Student: Which surface of the target does this minibinder cover? The target is a C40 family peptidase from Priestia flexa, possibly just one domain of it.

Target: MKPYKPLLIATLSVGLLATPFSSLSSSPEHVEATETASALLTQKAKEMLGAPHTTGGESLEEGFDSSGLVQYVWKQAINVKLPRTLIEQSQLGETISREEIAPGDLVFFSSKEDGSVTSVGIYVGNGDMIYPSPSKGKVIQQNFANSSFWAPKYYGAKRIGES

Starting binder: MIEILMRFGLSEERARELISKMTPEQRAELFALLDAYEAAGFDDIYVGEKIDDLFEKAEADAKEREANQ

A model of the two together, with the target as the first chain:
Amino acid sequence: MKPYKPLLIATLSVGLLATPFSSLSSSPEHVEATETASALLTQKAKEMLGAPHTTGGESLEEGFDSSGLVQYVWKQAINVKLPRTLIEQSQLGETISREEIAPGDLVFFSSKEDGSVTSVGIYVGNGDMIYPSPSKGKVIQQNFANSSFWAPKYYGAKRIGES
Amino acid sequence: MIEILMRFGLSEERARELISKMTPEQRAELFALLDAYEAAGFDDIYVGEKIDDLFEKAEADAKEREANQ
């Protein structure tokens, strides 16, 4: 049975459907800012798959290094300007334990023996990150949790949301 | 070779396990990549990723050989 009929009613009320339309300008978008930021950051990161890797790069036109990709994604997805450098990015936001990382968090690595931070990726769930791979020449999705190279180099994680 | 793999980030046990799964051709490739990695001071992500790829391939190939017994 449909609407009354005149969905006139129309609509389905659904009711039903109804007045949903007249006041939609008021958005129920008061979803927690962190949850909204997580989804936007994750979606933008996945859109960057295949973009070129370039040392020192920070734009689609020239390609990206790891901190350049992070800066671009944060600006595009949630309009937040992060610092350009990897070290500055590693000092921002809330420190997140390995067990609590969630999509949209930054994961940092140290591939040098002196322990300094050398890389960052955007966590997208299931042990995967998105980052510009030097050997693949492009932004890829990589499982770092099972990687013989990346897993032992894990440095820490940060959550950086809207200001 | 084991000492270099441990500086790469593997336990001795894991390094021996991975080497044991490689063909002679894969071990020769690994040796060349480890030489390049050491020459770069153990901080060349490009070479490190290539070594990682070789390990993944060696494990997949070994698993395939076992399944075809």
């Amino acid at each position: 049975m449909k609407p009354y009929k005149p969905l006139l009613i129309a609509t389905l009320s659904v009711g039903l459907l109804a007045t949903p339309f007249s006041s939609l300008s008021s958005s129920p978008e008061h979803v927690e800012a962190t949850e909204t930021a997580s989804a936007l950051l994750t979606q933008k990161a996945k859109e960057m798959l295949g973009a070129p890797h370039t040392t020192g790069g920070e734009s689609l036109e020239e390609g990206f290094d790891s901190s350049g990709l992070v800066q671009y994604v944060w600006k595009q997805a949630i309009n937040v300007k992060l610092p350009r450098t990897l070290i500055e990015q590693s000092q921002l936001g809330e420190t997140i334990s390995r067990e609590e990382i969630a999509p949209g968090d930054l994961v940092f690595f140290s591939s040098k023996e002196d322990g300094s931070v050398t890389s960052v990726g955007i966590y997208v769930g299931n042990g995967d990150m998105i980052y510009p791979s030097p050997s693949k020449g492009k932004v890829i999705q990589q499982n770092f949790a099972n990687s013989s190279f990346w897993a032992p180099k894990y440095y820490g994680a940060k959550r950086i949301g809207e200001s | 070779m084991i000492e270099i793999l441990m500086r790469f980030g593997l336990s001795e046990e894991r390094a021996r396990e991975l080497i044991s799964k490689m063909t002679p051709e894969q071990r020769a490739e690994l040796f060349a990549l480890l030489d390049a990695y050491e020459a770069a001071g153990f901080d060349d992500i490009y070479v490190g990723e290539k070594i990682d790829d070789l390990f993944e391939k060696a494990e997949a190939d070994a698993k395939e050989r076992e399944a075809n017994q």

Tutor: It covers a patch made mostly of loops, with P134, F149 and W150 offering nonpolar surface among serines and charged residues. Target residues here are all numbered above 100, and lower numbers are the binder's. The binder's fourth helix supplies most contacts, helped by R7 and F8 in the first. Structures and outcomes alike are computed, with each replacement's effect inferred from a predicted interface rather than measured.

Student: What does F8I/I45V/Y46V do?

Tutor: It scores far below the starting design. F8 lies against F149, I45 against P134, F149 and W150, and Y46 against P134 and S135. All three shrink, which may leave gaps, but the candidate cannot be placed reliably, so its contacts are unknown.

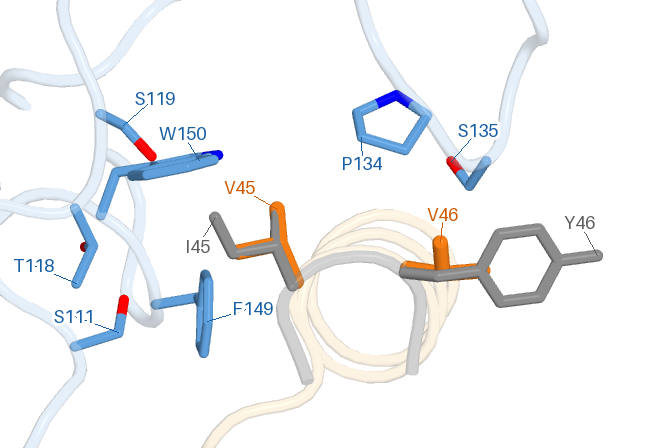
I45V and Y46V near P134, F149 and W150, with old side chains gray, new ones orange and target residues blue. In every panel, a dashed line is a polar contact in that particular model; a bond that most other predictions lack is treated as absent in the text.

Student: How about I45S/E49D?

Tutor: Predicted binding is much weaker, and the binder's position is uncertain. Serine gives up I45's nonpolar bulk. Aspartate keeps E49's charge but is a carbon shorter, perhaps too short for its hydrogen bonds to Y131, S133 and S135.

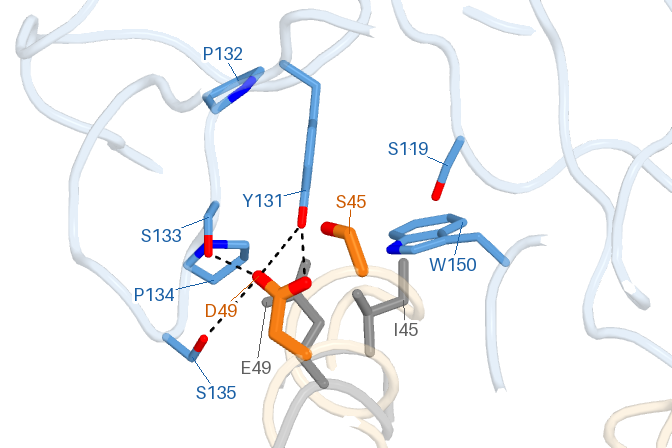
E49D and I45S beside Y131, S133, S135 and W150.

Student: And D43Y/I45Y?

Tutor: This candidate is predicted to bind far worse, with no dependable arrangement. D43 sits in a loop against K112, and tyrosine removes its complementary charge. At 45, a ring may crowd the space isoleucine fills.

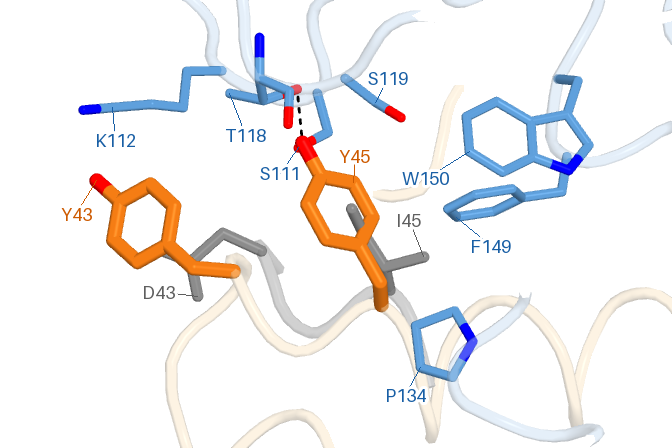
I45Y and D43Y near K112, P134, F149 and W150.

Student: What happens with G9L/Y37Q?

Tutor: Predicted affinity decreases sharply. In the loop after the first helix, G9 only grazes P152, whereas L9 rests on S148 and L10 gains P152. Q37, in the third helix, loses tyrosine's faint contacts. R7's salt bridge to E113, F8's backbone hydrogen bond to K153 and D43's contact with K112 all vanish, suggesting that the binder shifts.

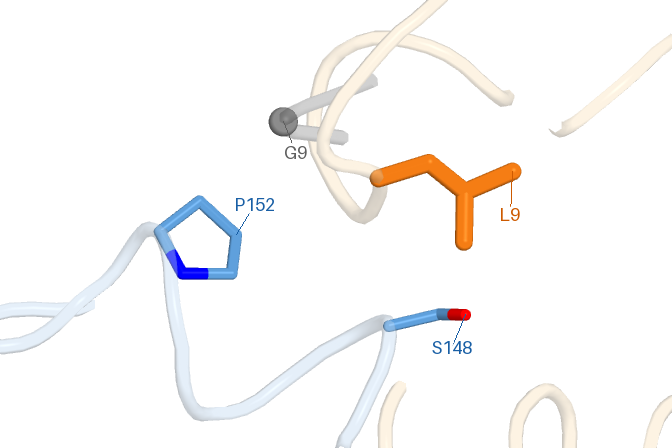
G9L beside S148 and P152.

Student: Where does R7Q/I45Y land?

Tutor: It scores well below the start, without a trustworthy placement. Neutral glutamine cannot form R7's salt bridge to E113, and tyrosine may again be too large at 45. Either could be responsible.

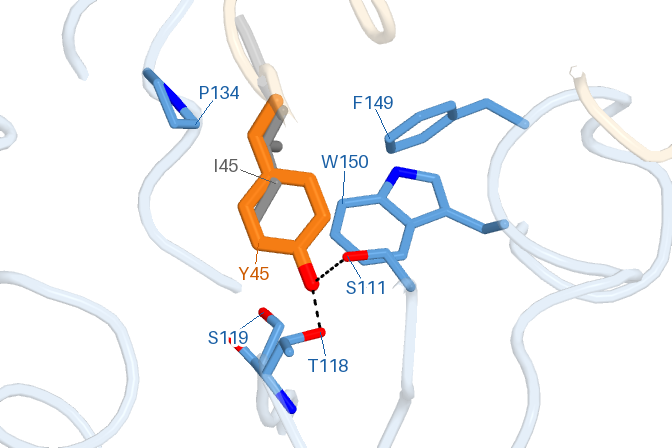
I45Y among S111, P134, F149 and W150.

Student: What about F8Y/Y46F/D53E?

Tutor: Predicted binding is stronger, making this the best design so far. Y8 keeps the F149 contact and the backbone bond to K153, and adds S148. F46 still covers P134 and S135 without a hydroxyl, and E53 retains D53's salt bridge to K136. D52 loses its hydrogen bond to F149's backbone. Y8's wider contact may help, but the three replacements share the credit.

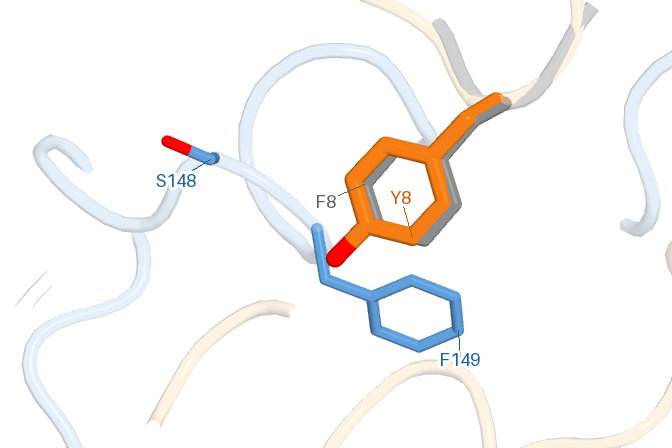
F8Y beside S148 and F149.

Student: Building on that, what does R7V/K50I/D52Y give?

Tutor: Predicted affinity decreases greatly, and no clear binding arrangement emerges. Valine cannot pair with E113, isoleucine replaces the flexible K50 against S135, and a bulky ring replaces D52, which hydrogen-bonds to S147 and the backbone of S148.

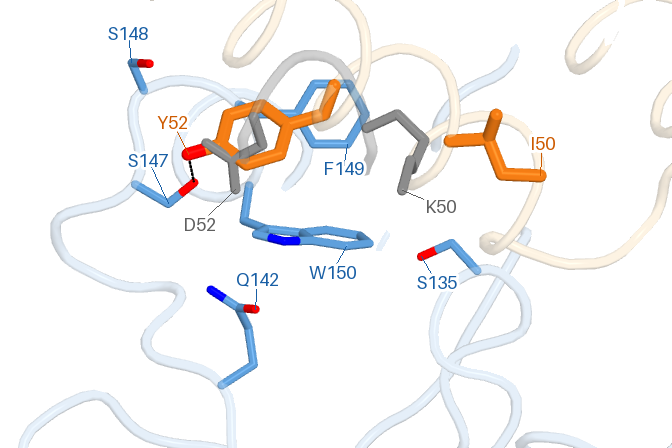
D52Y and K50I near S135, S147, S148 and F149.

Student: And F46D/E53V?

Tutor: It scores far below the best design so far, with its placement unresolved. Aspartate would bring a charge against P134's nonpolar ring, while valine cannot maintain the salt bridge to K136.

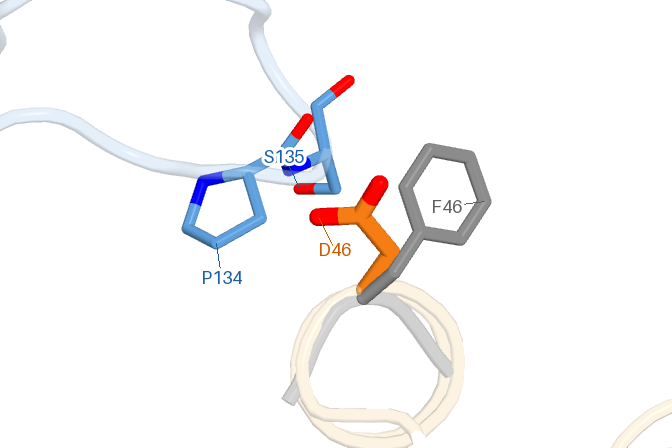
F46D near P134 and S135, with the variant laid onto the earlier design's pose.

Student: How does F46L/E53D fare?

Tutor: It is predicted to bind better and becomes the best design so far. L46 touches P134 and S135 as phenylalanine does, so a ring is unnecessary there. The restored D53 still pairs with K136, while K50 eases away from S135. These contacts do not explain the gain.

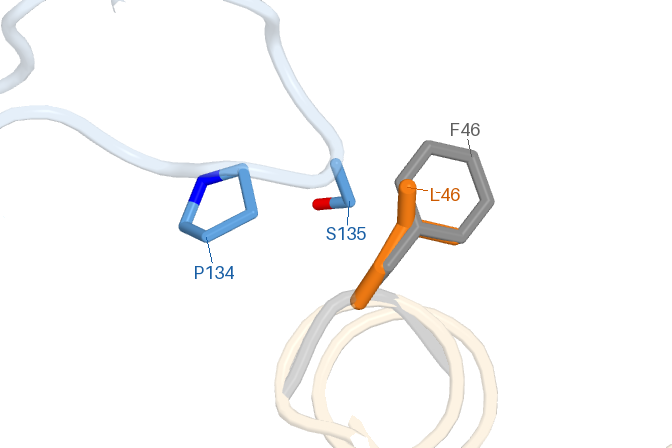
F46L beside P134 and S135.

Student: What follows from Y8H/Y37R/D43S?

Tutor: Predicted binding is far weaker, and the new contacts cannot be trusted. Y8 and Y37 both lean on F149, so a smaller polar ring and a charged arginine may cover it poorly. Serine also removes the negative charge beside K112.

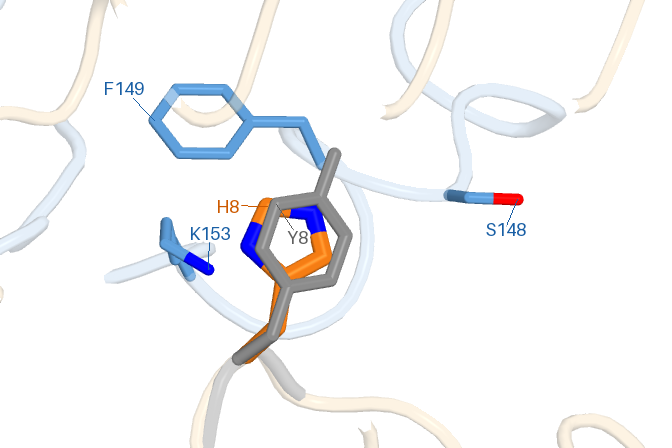
Y8H near S148, F149 and K153, with the variant superimposed on the earlier design's pose.

Student: And L10F/Y37F?

Tutor: Predicted affinity decreases. F10 adds F149 to leucine's S148 contact, but F37 leaves F149, Y8 loses S148 and F149, and R7's salt bridge breaks. New hydrogen bonds from R14 to S148 and D52 to F149's backbone, plus K50's return to S135, apparently fail to compensate. The new ring may displace Y8.

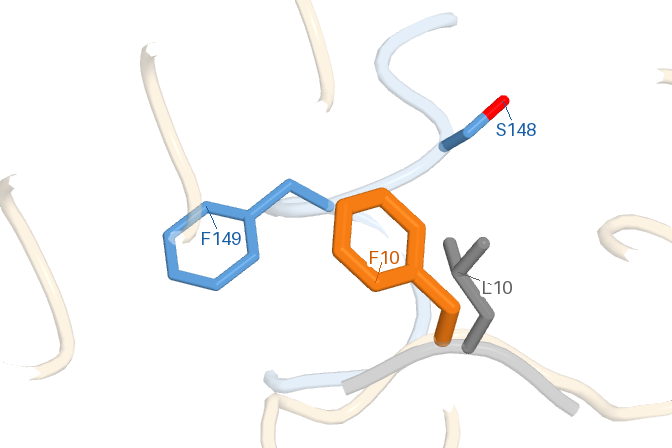
L10F beside S148 and F149, with the old binder laid onto the new pose.

Student: What about D52N/F55Y?

Tutor: It is predicted to bind much worse, with no reliable fit. Asparagine removes the charge beside S147 and S148, and tyrosine adds a hydroxyl to a ring that only brushes S148. Why such modest changes cost so much is unclear.

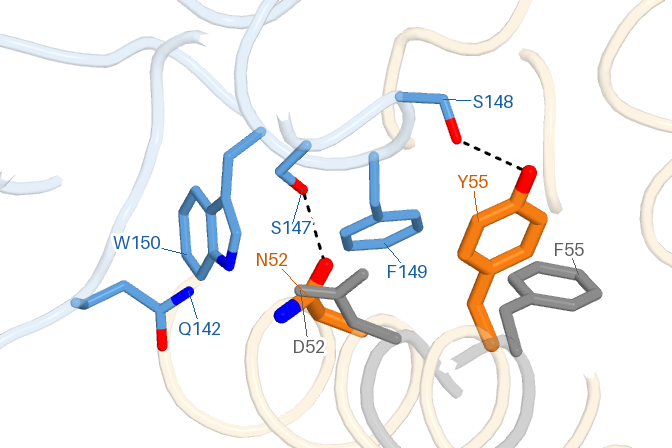
D52N and F55Y near S147, S148 and F149.

Student: What does Y8M/E56N do?

Tutor: Predicted binding is about the same, so neither replacement is kept. M8 loses S148 but preserves the F149 contact and the backbone bond to K153, suggesting that a flexible nonpolar chain can stand in for the ring. N56 drops a marginal contact with Q142. I45 gains S111, and D52 trades packing against S148 for another hydrogen bond to it.

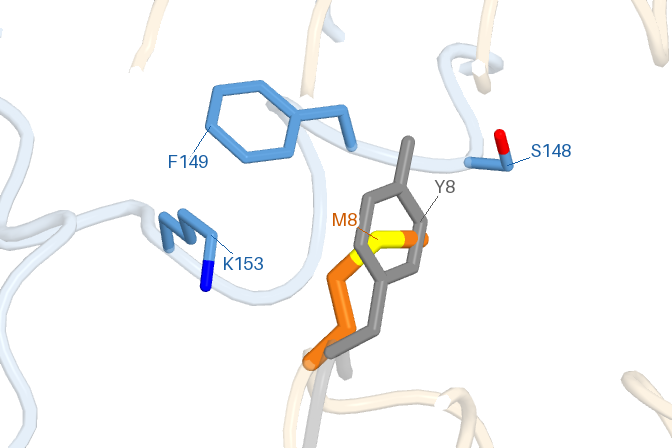
Y8M near S148, F149 and K153.

Student: And D52A/E56L?

Tutor: This scores far below the best design so far. A52 touches only F149, giving up the hydrogen bonds to S147 and S148. L56 has no lasting target contact, and L10 loses S148. That edge of the interface seems to loosen, though the pair leaves the cause open.

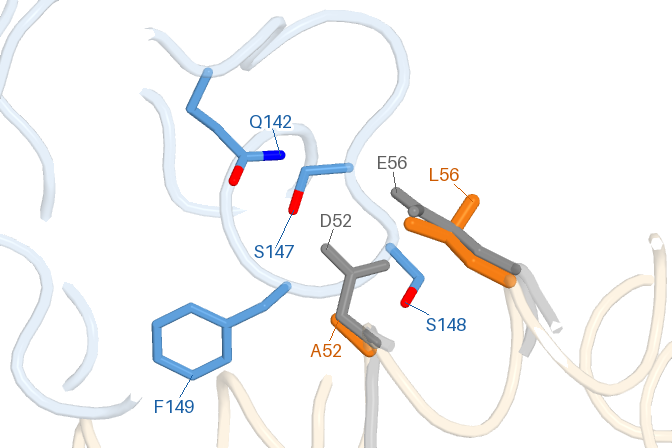
D52A and E56L near Q142, S147, S148 and F149.

Student: How about F42M/E49Y/K50E?

Tutor: Predicted affinity decreases steeply, leaving the binder's position in doubt. Tyrosine probably cannot reproduce E49's hydrogen bonds in the same space. Methionine also replaces the loop residue F42 against E113, and the charge at 50 reverses near S135.

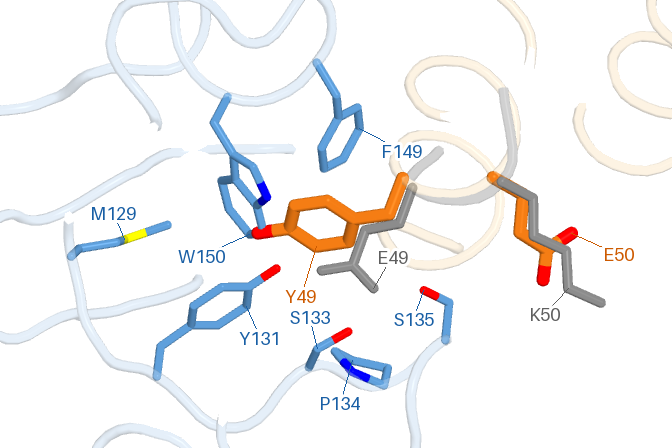
E49Y and K50E near Y131, S133 and S135, with the variant laid onto the earlier design's pose.

Student: What comes of R14Q/L46I/D52K?

Tutor: It is predicted to bind far worse, with no convincing placement. R14, in the second helix, only skims S148. Isoleucine branches closer to the backbone than leucine, which may fit poorly by P134, and lysine puts a long, positive chain in D52's place by S147.

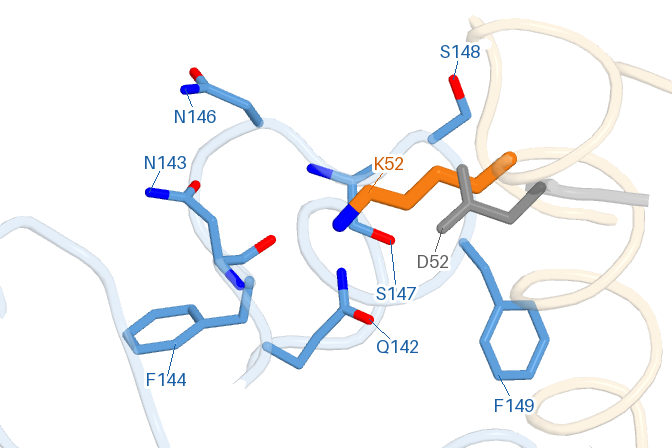
D52K near Q142, S147, S148 and F149, with the variant superimposed on the earlier design's pose.

Student: And R7Y/D43Q?

Tutor: Predicted binding is much weaker. Y7 makes only glancing contact with E113 in place of the salt bridge. Q43 still meets K112, but without a charge, and D52 no longer nestles against S148. Charge pairing with this target loop plausibly matters.

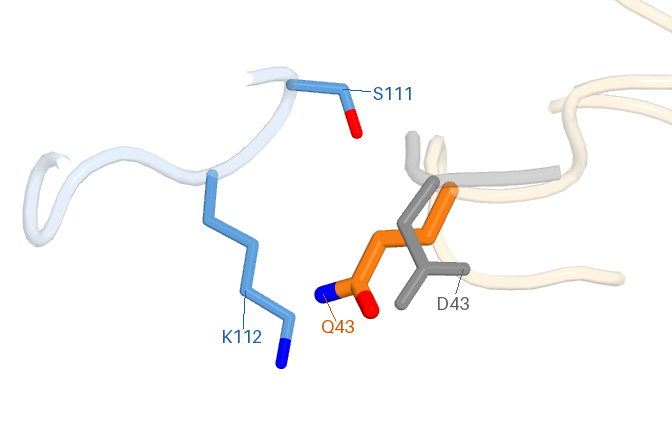
D43Q beside S111 and K112.

Student: What about Y8A/D52A?

Tutor: It scores far below the best design so far, and where it sits is uncertain. Both original side chains touch S148 and F149, so trimming them together may strip too much from that loop.

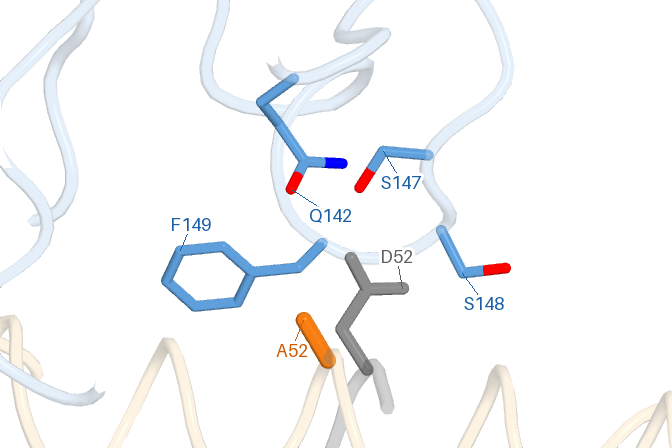
D52A near S147, S148 and F149.

Student: And L46S/D52A?

Tutor: Predicted affinity increases, and this becomes the best design so far. S46 still meets P134 and S135, K50 regains S135, and A52 touches only F149. D52's hydrogen bonds are therefore dispensable here, although the other D52A candidates score far lower. A smaller residue at 46 may let the helix settle differently, but neither replacement appears alone.

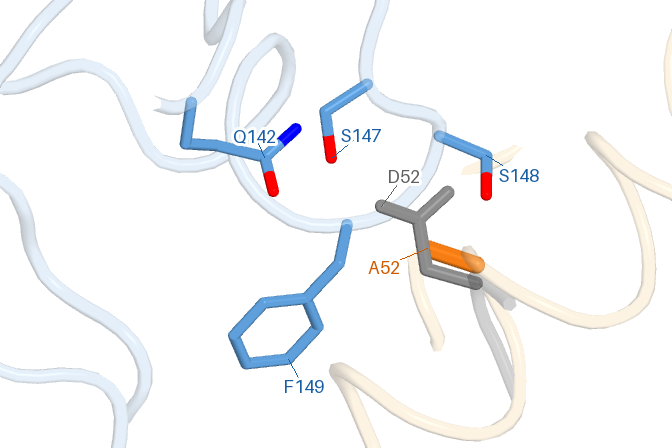
D52A beside Q142, S147, S148 and F149.

Student: Which design is best overall?

Tutor: That last one, which differs from the start by F8Y/Y46S/D52A. It is predicted to bind far better than the start, with a confidently modelled interface.

Final binder: MIEILMRYGLSEERARELISKMTPEQRAELFALLDAYEAAGFDDISVGEKIADLFEKAEADAKEREANQ

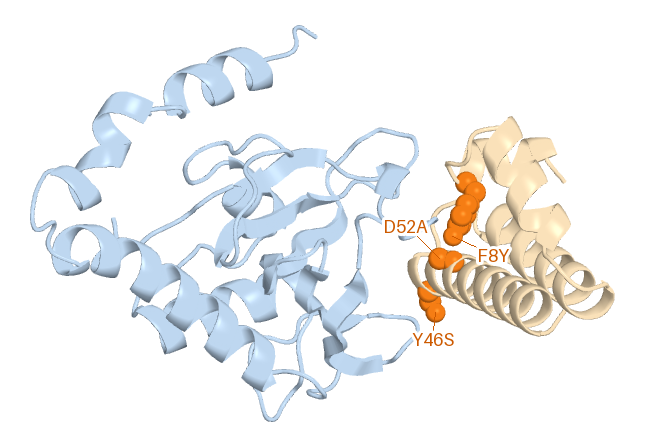
The final complex, with the target pale blue, the binder pale orange and side chains that differ from the start as orange spheres.

Student: So what does this target want from a binder?

Tutor: The predictions favor a medium-sized nonpolar side chain, I45, against P134, F149 and W150, and a glutamate, E49, reaching Y131, S133 and S135. F149 is further covered by Y37 and by position 8, where tyrosine or methionine serves, while L10 rests on S148. Around these, they favor complementary charges: R7 for E113, D43 by K112, and an acid at 53 for K136.

Positions 46 and 52 depend on context. Phenylalanine, leucine and serine at 46 each appear in improved candidates, whereas valine, isoleucine and aspartate appear only in much poorer ones. At 52, aspartate serves, as does alanine alongside S46. The predictions argue against resizing 45 or 49, removing the paired charges, putting bulk at 9, 10 or 52, or trimming 8 to alanine. Because every candidate combines replacements, each of these preferences remains an inference.